# Substitutions in a minibinder against a rosid 3-oxoacyl-[acyl-carrier-protein] reductase

The starting design was a 77-residue minibinder that laid a helix and a strand against a rosid 3-oxoacyl-[acyl-carrier-protein] reductase, or possibly just one domain of it.

Target: MASQVSDHLEPWHDLNEKVVMVTGASSGLGREFCLDLAKAGCRIVAAARRVDRLKSLCDEINKPGMVGSPDSVRAVAVELDVCADAATIEISVQKAWEAFGRVDALVNNAGIRGSVKSPLEMSEEEWNRVMKTNLTGCWLVAKYVCIRMRDAKQGGSVINISSTGGLNRGHLPGGVAYASSKAGLNAMTKVISLSFANFSVVLY

Starting binder: SEAKKKKHKKQLKKMKKEADKIDDDDYDEKRKFLRRLLRLLIDMGSSVDDFTIKLGNIEVTINKNENGELIAITITL

Structure prediction before any mutation:
């Protein structure tokens, strides 16, 4: 089948006034998401470690005459290291929330593959690095965004990008830490959705 | 609105059919599909039902809280 997907102006893709936070936004798939969602009318909170790359991305989105946007700030850069401690991540999420006063959707895209080694040869240090990036950091970002959504009584979406292996040519399979982090992320996603419900009962 | 929910359901069914036709090794089409899917999921917000859609090694699982206020989605690539 030839491609039937358009990058432009489909009526059901008009996301005007949605605020989307994207982690791992400075390159690759995360950068693509930011550019595409901005074209669809979203306001973007671009989050990653490399603030210089984020500012370049945001400058591109914020240029006058960007299709689908009025002349206004459409993208804000926020420094976010998903490997940082919980307090540091909480501060980054607070800044992300304050950029536009809300977050309607979180796209948890930050992650690393790590080295490809036999399970019997992988070091604990490499395991911990992969798990901290792909699972713990993803959980902490989602946790703090969801707390803000709950406290603002707004709801929202958390979208976890579990793996990128099938989208990049030449990508090698991940090792045991990568695979385990993916499985954990899938499980975490289910539990987060269940836990949010009971805190919203008084929204009426 | 109920009209918007009906429109989204029709769009999702169409995307599911499109997903079934993308070759597993056509990475450019998978990336384009993923961008379209992400736009739709963000637009739908709480109006989506729980489901799983699969495109080769891309799997989307949607979990909603009891009140439909939080949508937690996993896209497995």
């Amino acid at each position: 089948m030839a491609s039937q997907v358009s990058d432009h102006l489909e009526p059901w893709h008009d996301l005007n006034e949605k605020v989307v936070m994207v982690t791992g936004a400075s390159s690759g798939l995360g950068r693509e998401f930011c550019l595409d969602l901005a074209k669809a009318g979203c306001r973007i909170v671009a989050a990653a470690r490399r603030v210089d790359r984020l500012k370049s991305l945001c400058d591109e989105i914020n240029k006058p005459g960007m299709v689908g946007s009025p002349d206004s700030v459409r993208a804000v850069a926020v420094e976010l290291d998903v490997c940082a401690d919980a307090a540091t991540i909480e501060i980054s999420v607070q800044k992300a929330w304050e950029a536009f006063g809300r977050v309607d959707a979180l796209v948890n895209n930050a992650g690393i593959r790590g080295s490809v080694k036999s399970p019997l040869e992988m070091s604990e240090e490499e395991w911990n690095r992969v798990m901290k990036t792909n699972l713990t950091g993803c959980w902490l970002v989602a946790k703090y965004v969801c707390i803000r959504m709950r406290d603002a009584k707004q709801g929202g979406s958390v979208i976890n990008i579990s793996s990128t292996g099938g989208l990049n040519r030449g990508h090698l399979p991940g090792g045991v830490a990568y695979a385990s982090s993916k499985a954990g992320l899938n499980a975490m996603t289910k539990v987060i959705s269940l836990s949010f419900a009971n805190f919203s009962v008084v929204l009426y | 609105s109920e009209a918007k929910k009906k429109k989204h359901k029709k769009q999702l069914k169409k995307m599911k059919k499109e997903a079934d036709k993308i070759d597993d090794d056509d990475y450019d089409e998978k990336r384009k599909f993923l961008r379209r899917l992400l736009r739709l999921l963000i637009d739908m917000g709480s109006s989506v039902d729980d489901f799983t859609i699969k495109l080769g090694n891309i799997e989307v699982t949607i979990n909603k809280n009891e009140n439909g206020e939080l949508i937690a989605i996993t896209i497995t690539l």

Binder helix 2 set L34, L38 and I42 into a hydrophobic patch around target F33, while its arginines paired with target E32 and D36. Binder strand 3 ran along target G156 to S162, hydrogen-bonded backbone to backbone. All structures and binding effects here were computed, and none was measured. Each mutant was compared with its parent, the best design up to that point.

## R35→P

R35→P, in helix 2, was predicted to be neutral. Proline still touched target F33 and D36 but gave up the salt bridge to E32, suggesting that this charge pair was dispensable.

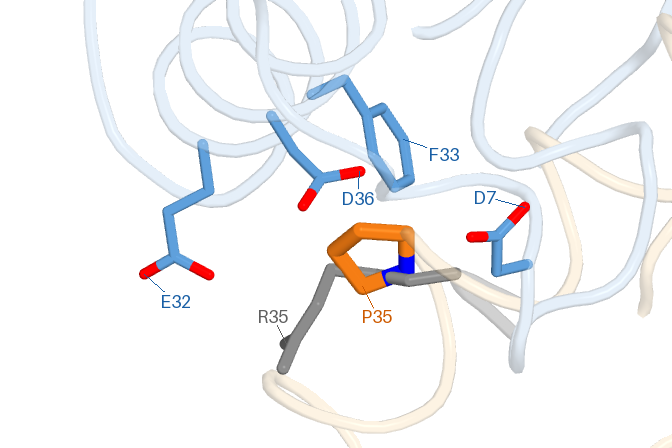
R35→P near target E32, F33 and D36, with the old side chain gray, the new one orange and target residues blue. Throughout, dashed lines are the polar contacts of just the one model drawn; the text counts only contacts that most of the models share.

## Q11→Y

The prediction for Q11→Y, in helix 1, was neutral. Glutamine had no stable partner, whereas tyrosine lay against target W12 and hydrogen-bonded to E10. Losses elsewhere, including binder L38 against target V107, may have offset this.

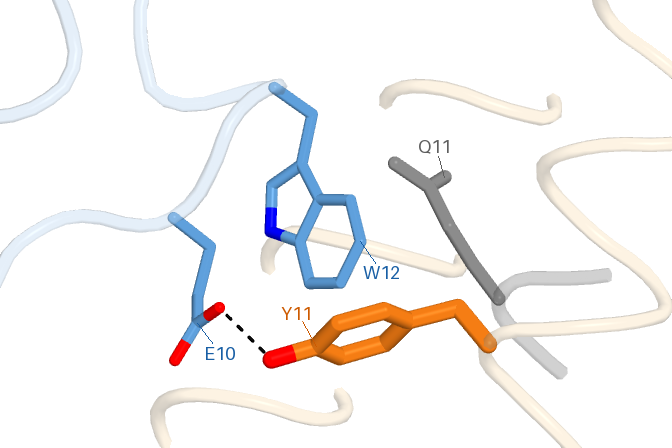
Q11→Y beside target E10 and W12.

## L70→I

In strand 3, L70→I was predicted to be neutral. The side chain traded target C146, S157 and I192 for M149 and G155 while keeping F196, so either isomer seemed to suit this largely nonpolar site.

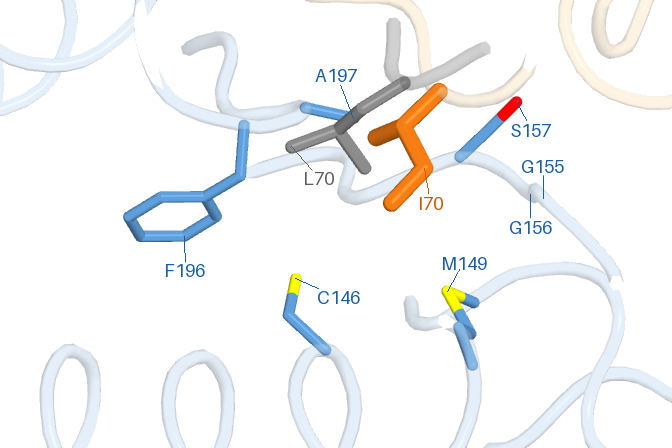
L70→I among target C146, M149, G155 and F196.

## I58→L

I58→L, in strand 2, came out neutral in the prediction. Isoleucine only grazed target L167 and leucine made no lasting contact, so little appeared to be at stake.

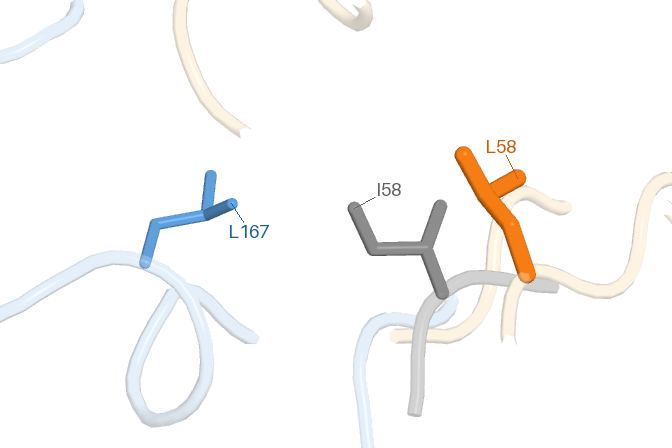
I58→L near target L167.

## E29→I

The helix 2 substitution E29→I was predicted to be neutral. Neither residue held a consistent contact with the target, leaving the added hydrophobic surface without an evident partner.

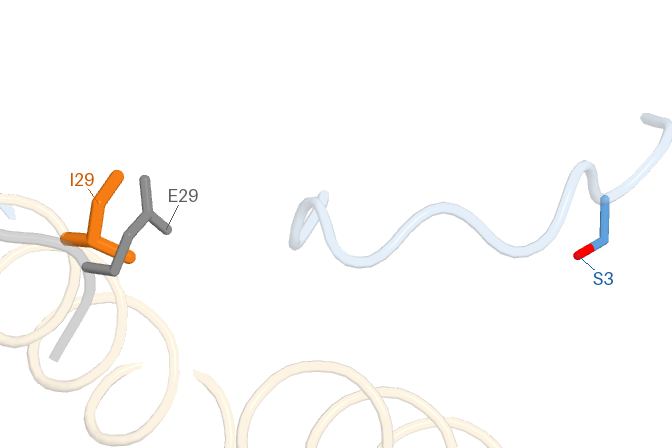
E29→I near target S3.

## M15→L

M15→L, in helix 1, had a neutral predicted effect. The swap preserved hydrophobic character, and neither side chain reliably reached the target in these models.

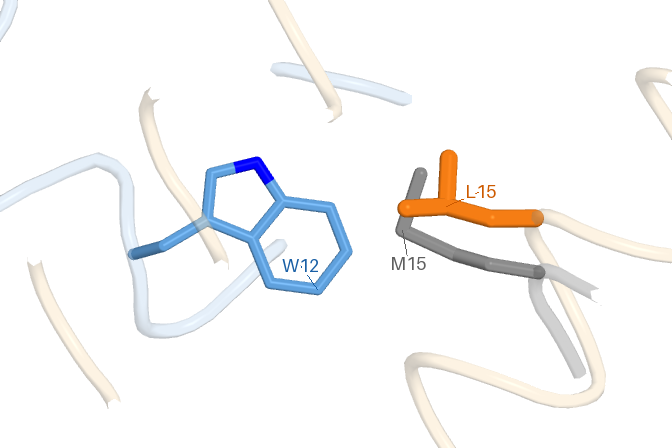
M15→L near target W12.

## K7→L/I75→P

Together, K7→L in helix 1 and I75→P in strand 3 were predicted to be neutral. Leucine lost a marginal contact with target P11. Proline, which has no backbone NH, lost the hydrogen bonds to target N160 and S162 and moved from I159 and I161 onto S162 and S163. The binder shifted, losing further strand pairing while its K30 gained a bond to the target G166 backbone. These contacts did not explain why so much change was tolerated.

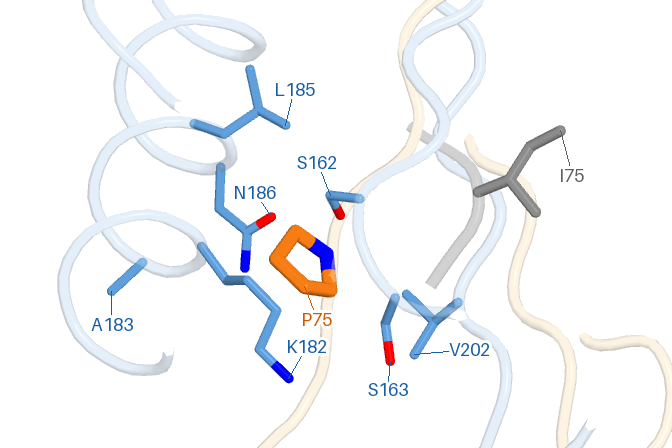
I75→P near target S162 and S163, with the old binder superimposed on the new pose.

## A72→V

A72→V, in strand 3, was predicted to be beneficial, and this mutant became the parent. Alanine had touched target T189 and S193, while valine kept only T189. Elsewhere, binder R36 gained a salt bridge to target E10 and binder N65 reached target F196, though other contacts lapsed. Valine's preference for β-strands may have mattered more than its direct packing.

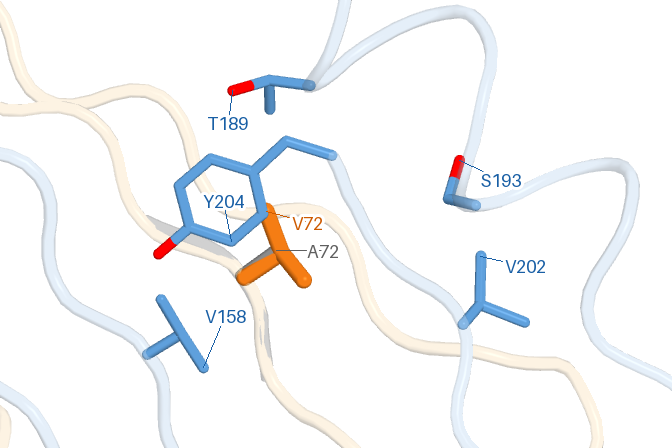
A72→V with target V158, T189 and S193.

## L41→N

L41→N, in helix 2, was predicted to be strongly deleterious. Both residues merely brushed target I159, so direct contact explained little. Binder K32 and R36 lost touch with target V5, hinting that a polar amide among hydrophobic neighbors disturbed the seating of the helix.

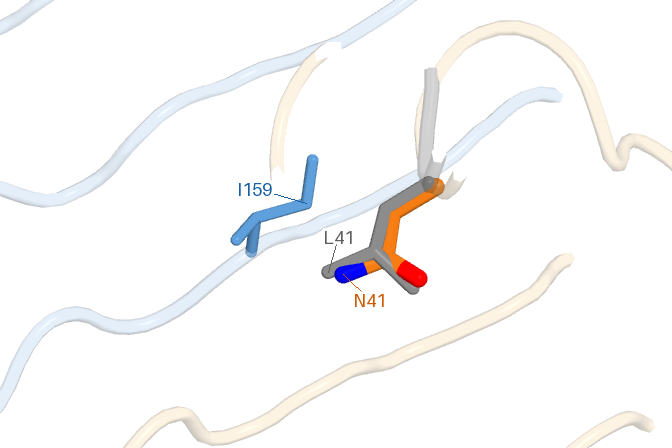
L41→N beside target I159.

## E29→S

For E29→S, the prediction was neutral. In this parent, the helix 2 glutamate touched target S3 and Q4 and hydrogen-bonded to the V5 backbone. Serine kept none of this, suggesting that these contacts with the target's N-terminus contributed little.

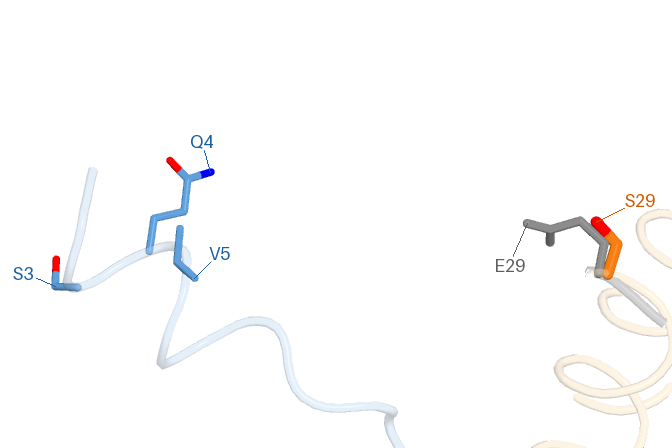
E29→S near target S3, Q4 and V5.

## L38→D

A strongly deleterious effect was predicted for L38→D, in helix 2. Leucine had nestled against target F33, V107 and I159, whereas aspartate reached only F33. Burying a carboxylate there probably added a desolvation cost to the lost packing.

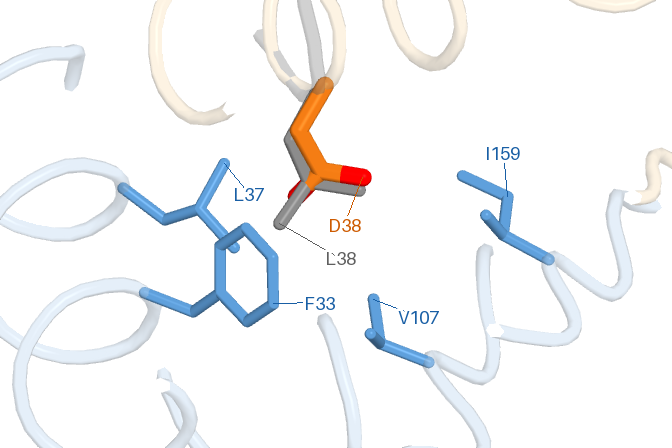
L38→D among target F33, L37, V107 and I159.

## I71→A

In strand 3, I71→A was predicted to be beneficial and was carried forward with V72. Alanine kept the backbone bonds to target G156 and V158 but no longer touched S157, while binder V72 gained contact with target I192. A smaller side chain may have let the strand settle more favorably.

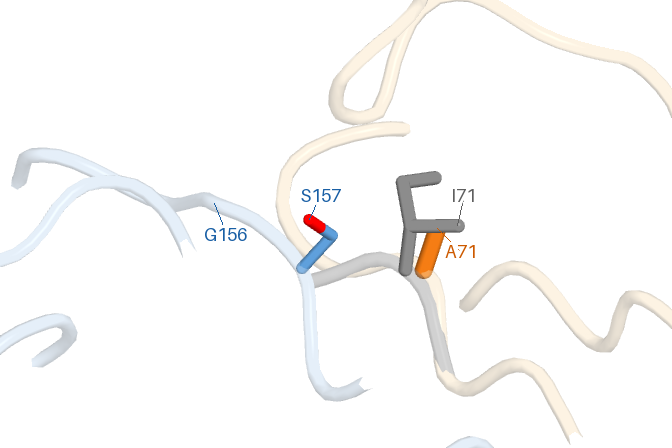
I71→A beside target G156 and S157.

## E69→D

The loop substitution E69→D was predicted to be neutral. The shorter acid rested on target G155 instead of F196 and retained the backbone bond to G156, which may have been the more important interaction.

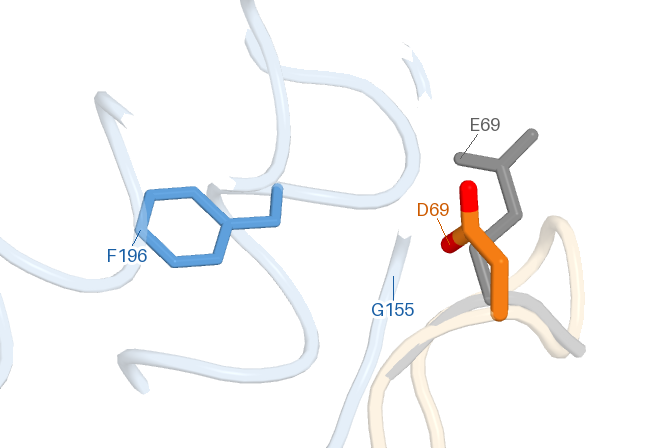
E69→D with target G155 and F196.

## I73→F

I73→F, in strand 3, was deleterious in the prediction. Phenylalanine preserved the strand pairing and the contact with target I159, and also reached S157. However, binder V72 lost target I192 and binder L77 lost its packing against target S163, so the ring may have crowded the strand.

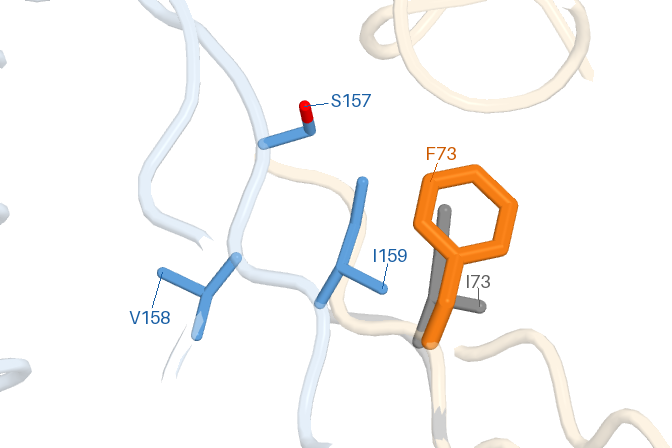
I73→F alongside target S157, V158 and I159.

## L38→I/A71→V

The combination L38→I/A71→V was predicted to be neutral. In helix 2, isoleucine kept target F33 and exchanged I159 for L37. In strand 3, valine maintained the backbone bonds to target G156 and V158. Both sites thus retained their basic chemistry.

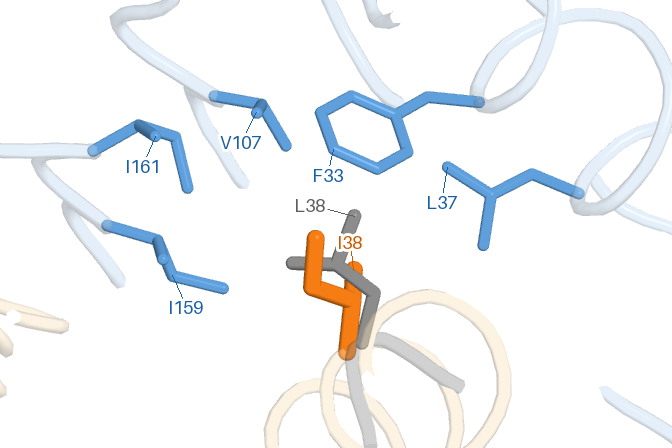
L38→I among target F33, L37 and I159.

## N65→S

N65→S, in the loop before strand 3, was predicted to be beneficial and joined the parent. Asparagine had only skimmed target S193, F196 and A197, while serine sat against F196. Its smaller size perhaps allowed a closer approach to the ring.

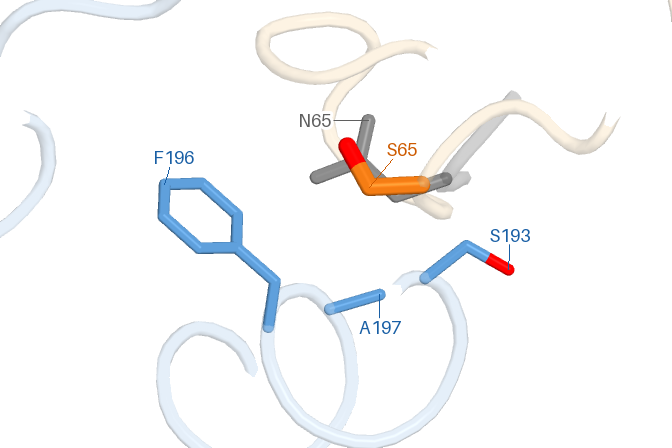
N65→S near target S193, F196 and A197.

## N63→Y/E69→K

N63→Y/E69→K had a beneficial predicted effect, and both substitutions were kept. In strand 2, tyrosine touched target T189 and K190 as asparagine had, and in the loop, lysine preserved the backbone bond to target G156. A broader aromatic surface or the charge reversal might have helped, but the contacts gave no clear explanation and neither substitution was tested alone.

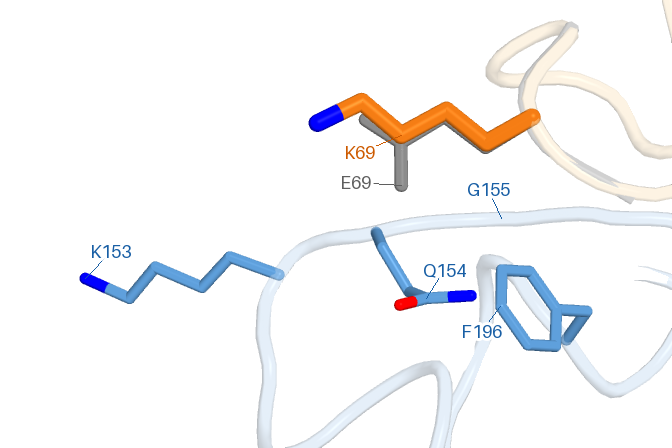
E69→K near target K153, Q154, G155 and F196.

## L38→I

On its own, L38→I was predicted to be neutral. Isoleucine held target F33 and swapped V107 and I159 for L37. Set beside the aspartate mutant, this suggested that hydrophobicity mattered more here than exact shape.

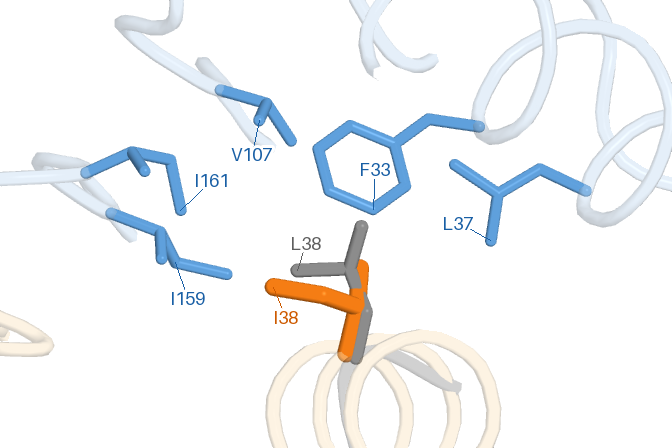
L38→I with target F33, L37, V107 and I159.

## The final design and what the target favored

The best design carried N63→Y/N65→S/E69→K/I71→A/A72→V. It was predicted to be far better than the starting binder, with a confidently modelled interface.

Final binder: SEAKKKKHKKQLKKMKKEADKIDDDDYDEKRKFLRRLLRLLIDMGSSVDDFTIKLGNIEVTIYKSENGKLAVITITL

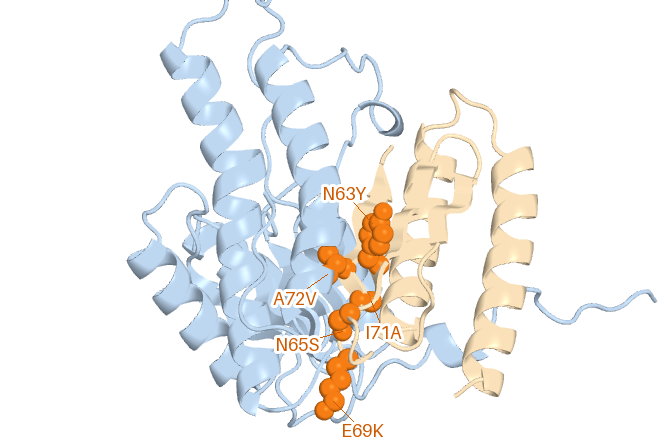
The final complex, with the target pale blue, the binder pale orange and side chains that differ from the start as orange spheres.

The predictions favored a hydrophobic helix face, formed by binder L34, L38 and I42, over the patch around target F33. Position 38 accepted leucine or isoleucine, and position 41 favored leucine over asparagine despite scant target contact. Binder R31 and R39 flanked this face with salt bridges to target E32 and D36.

They also favored a strand paired with the target backbone, with small alanine at binder position 71, valine at 72 and aliphatic residues at 70 and 73. Nearby, serine was preferred at 65, as was tyrosine at 63 combined with lysine at 69. The changes to avoid, according to the predictions, were a charged or polar residue at 38 or 41 and aromatic bulk at 73, while substitutions at peripheral positions 11, 15, 29 and 58 made little difference.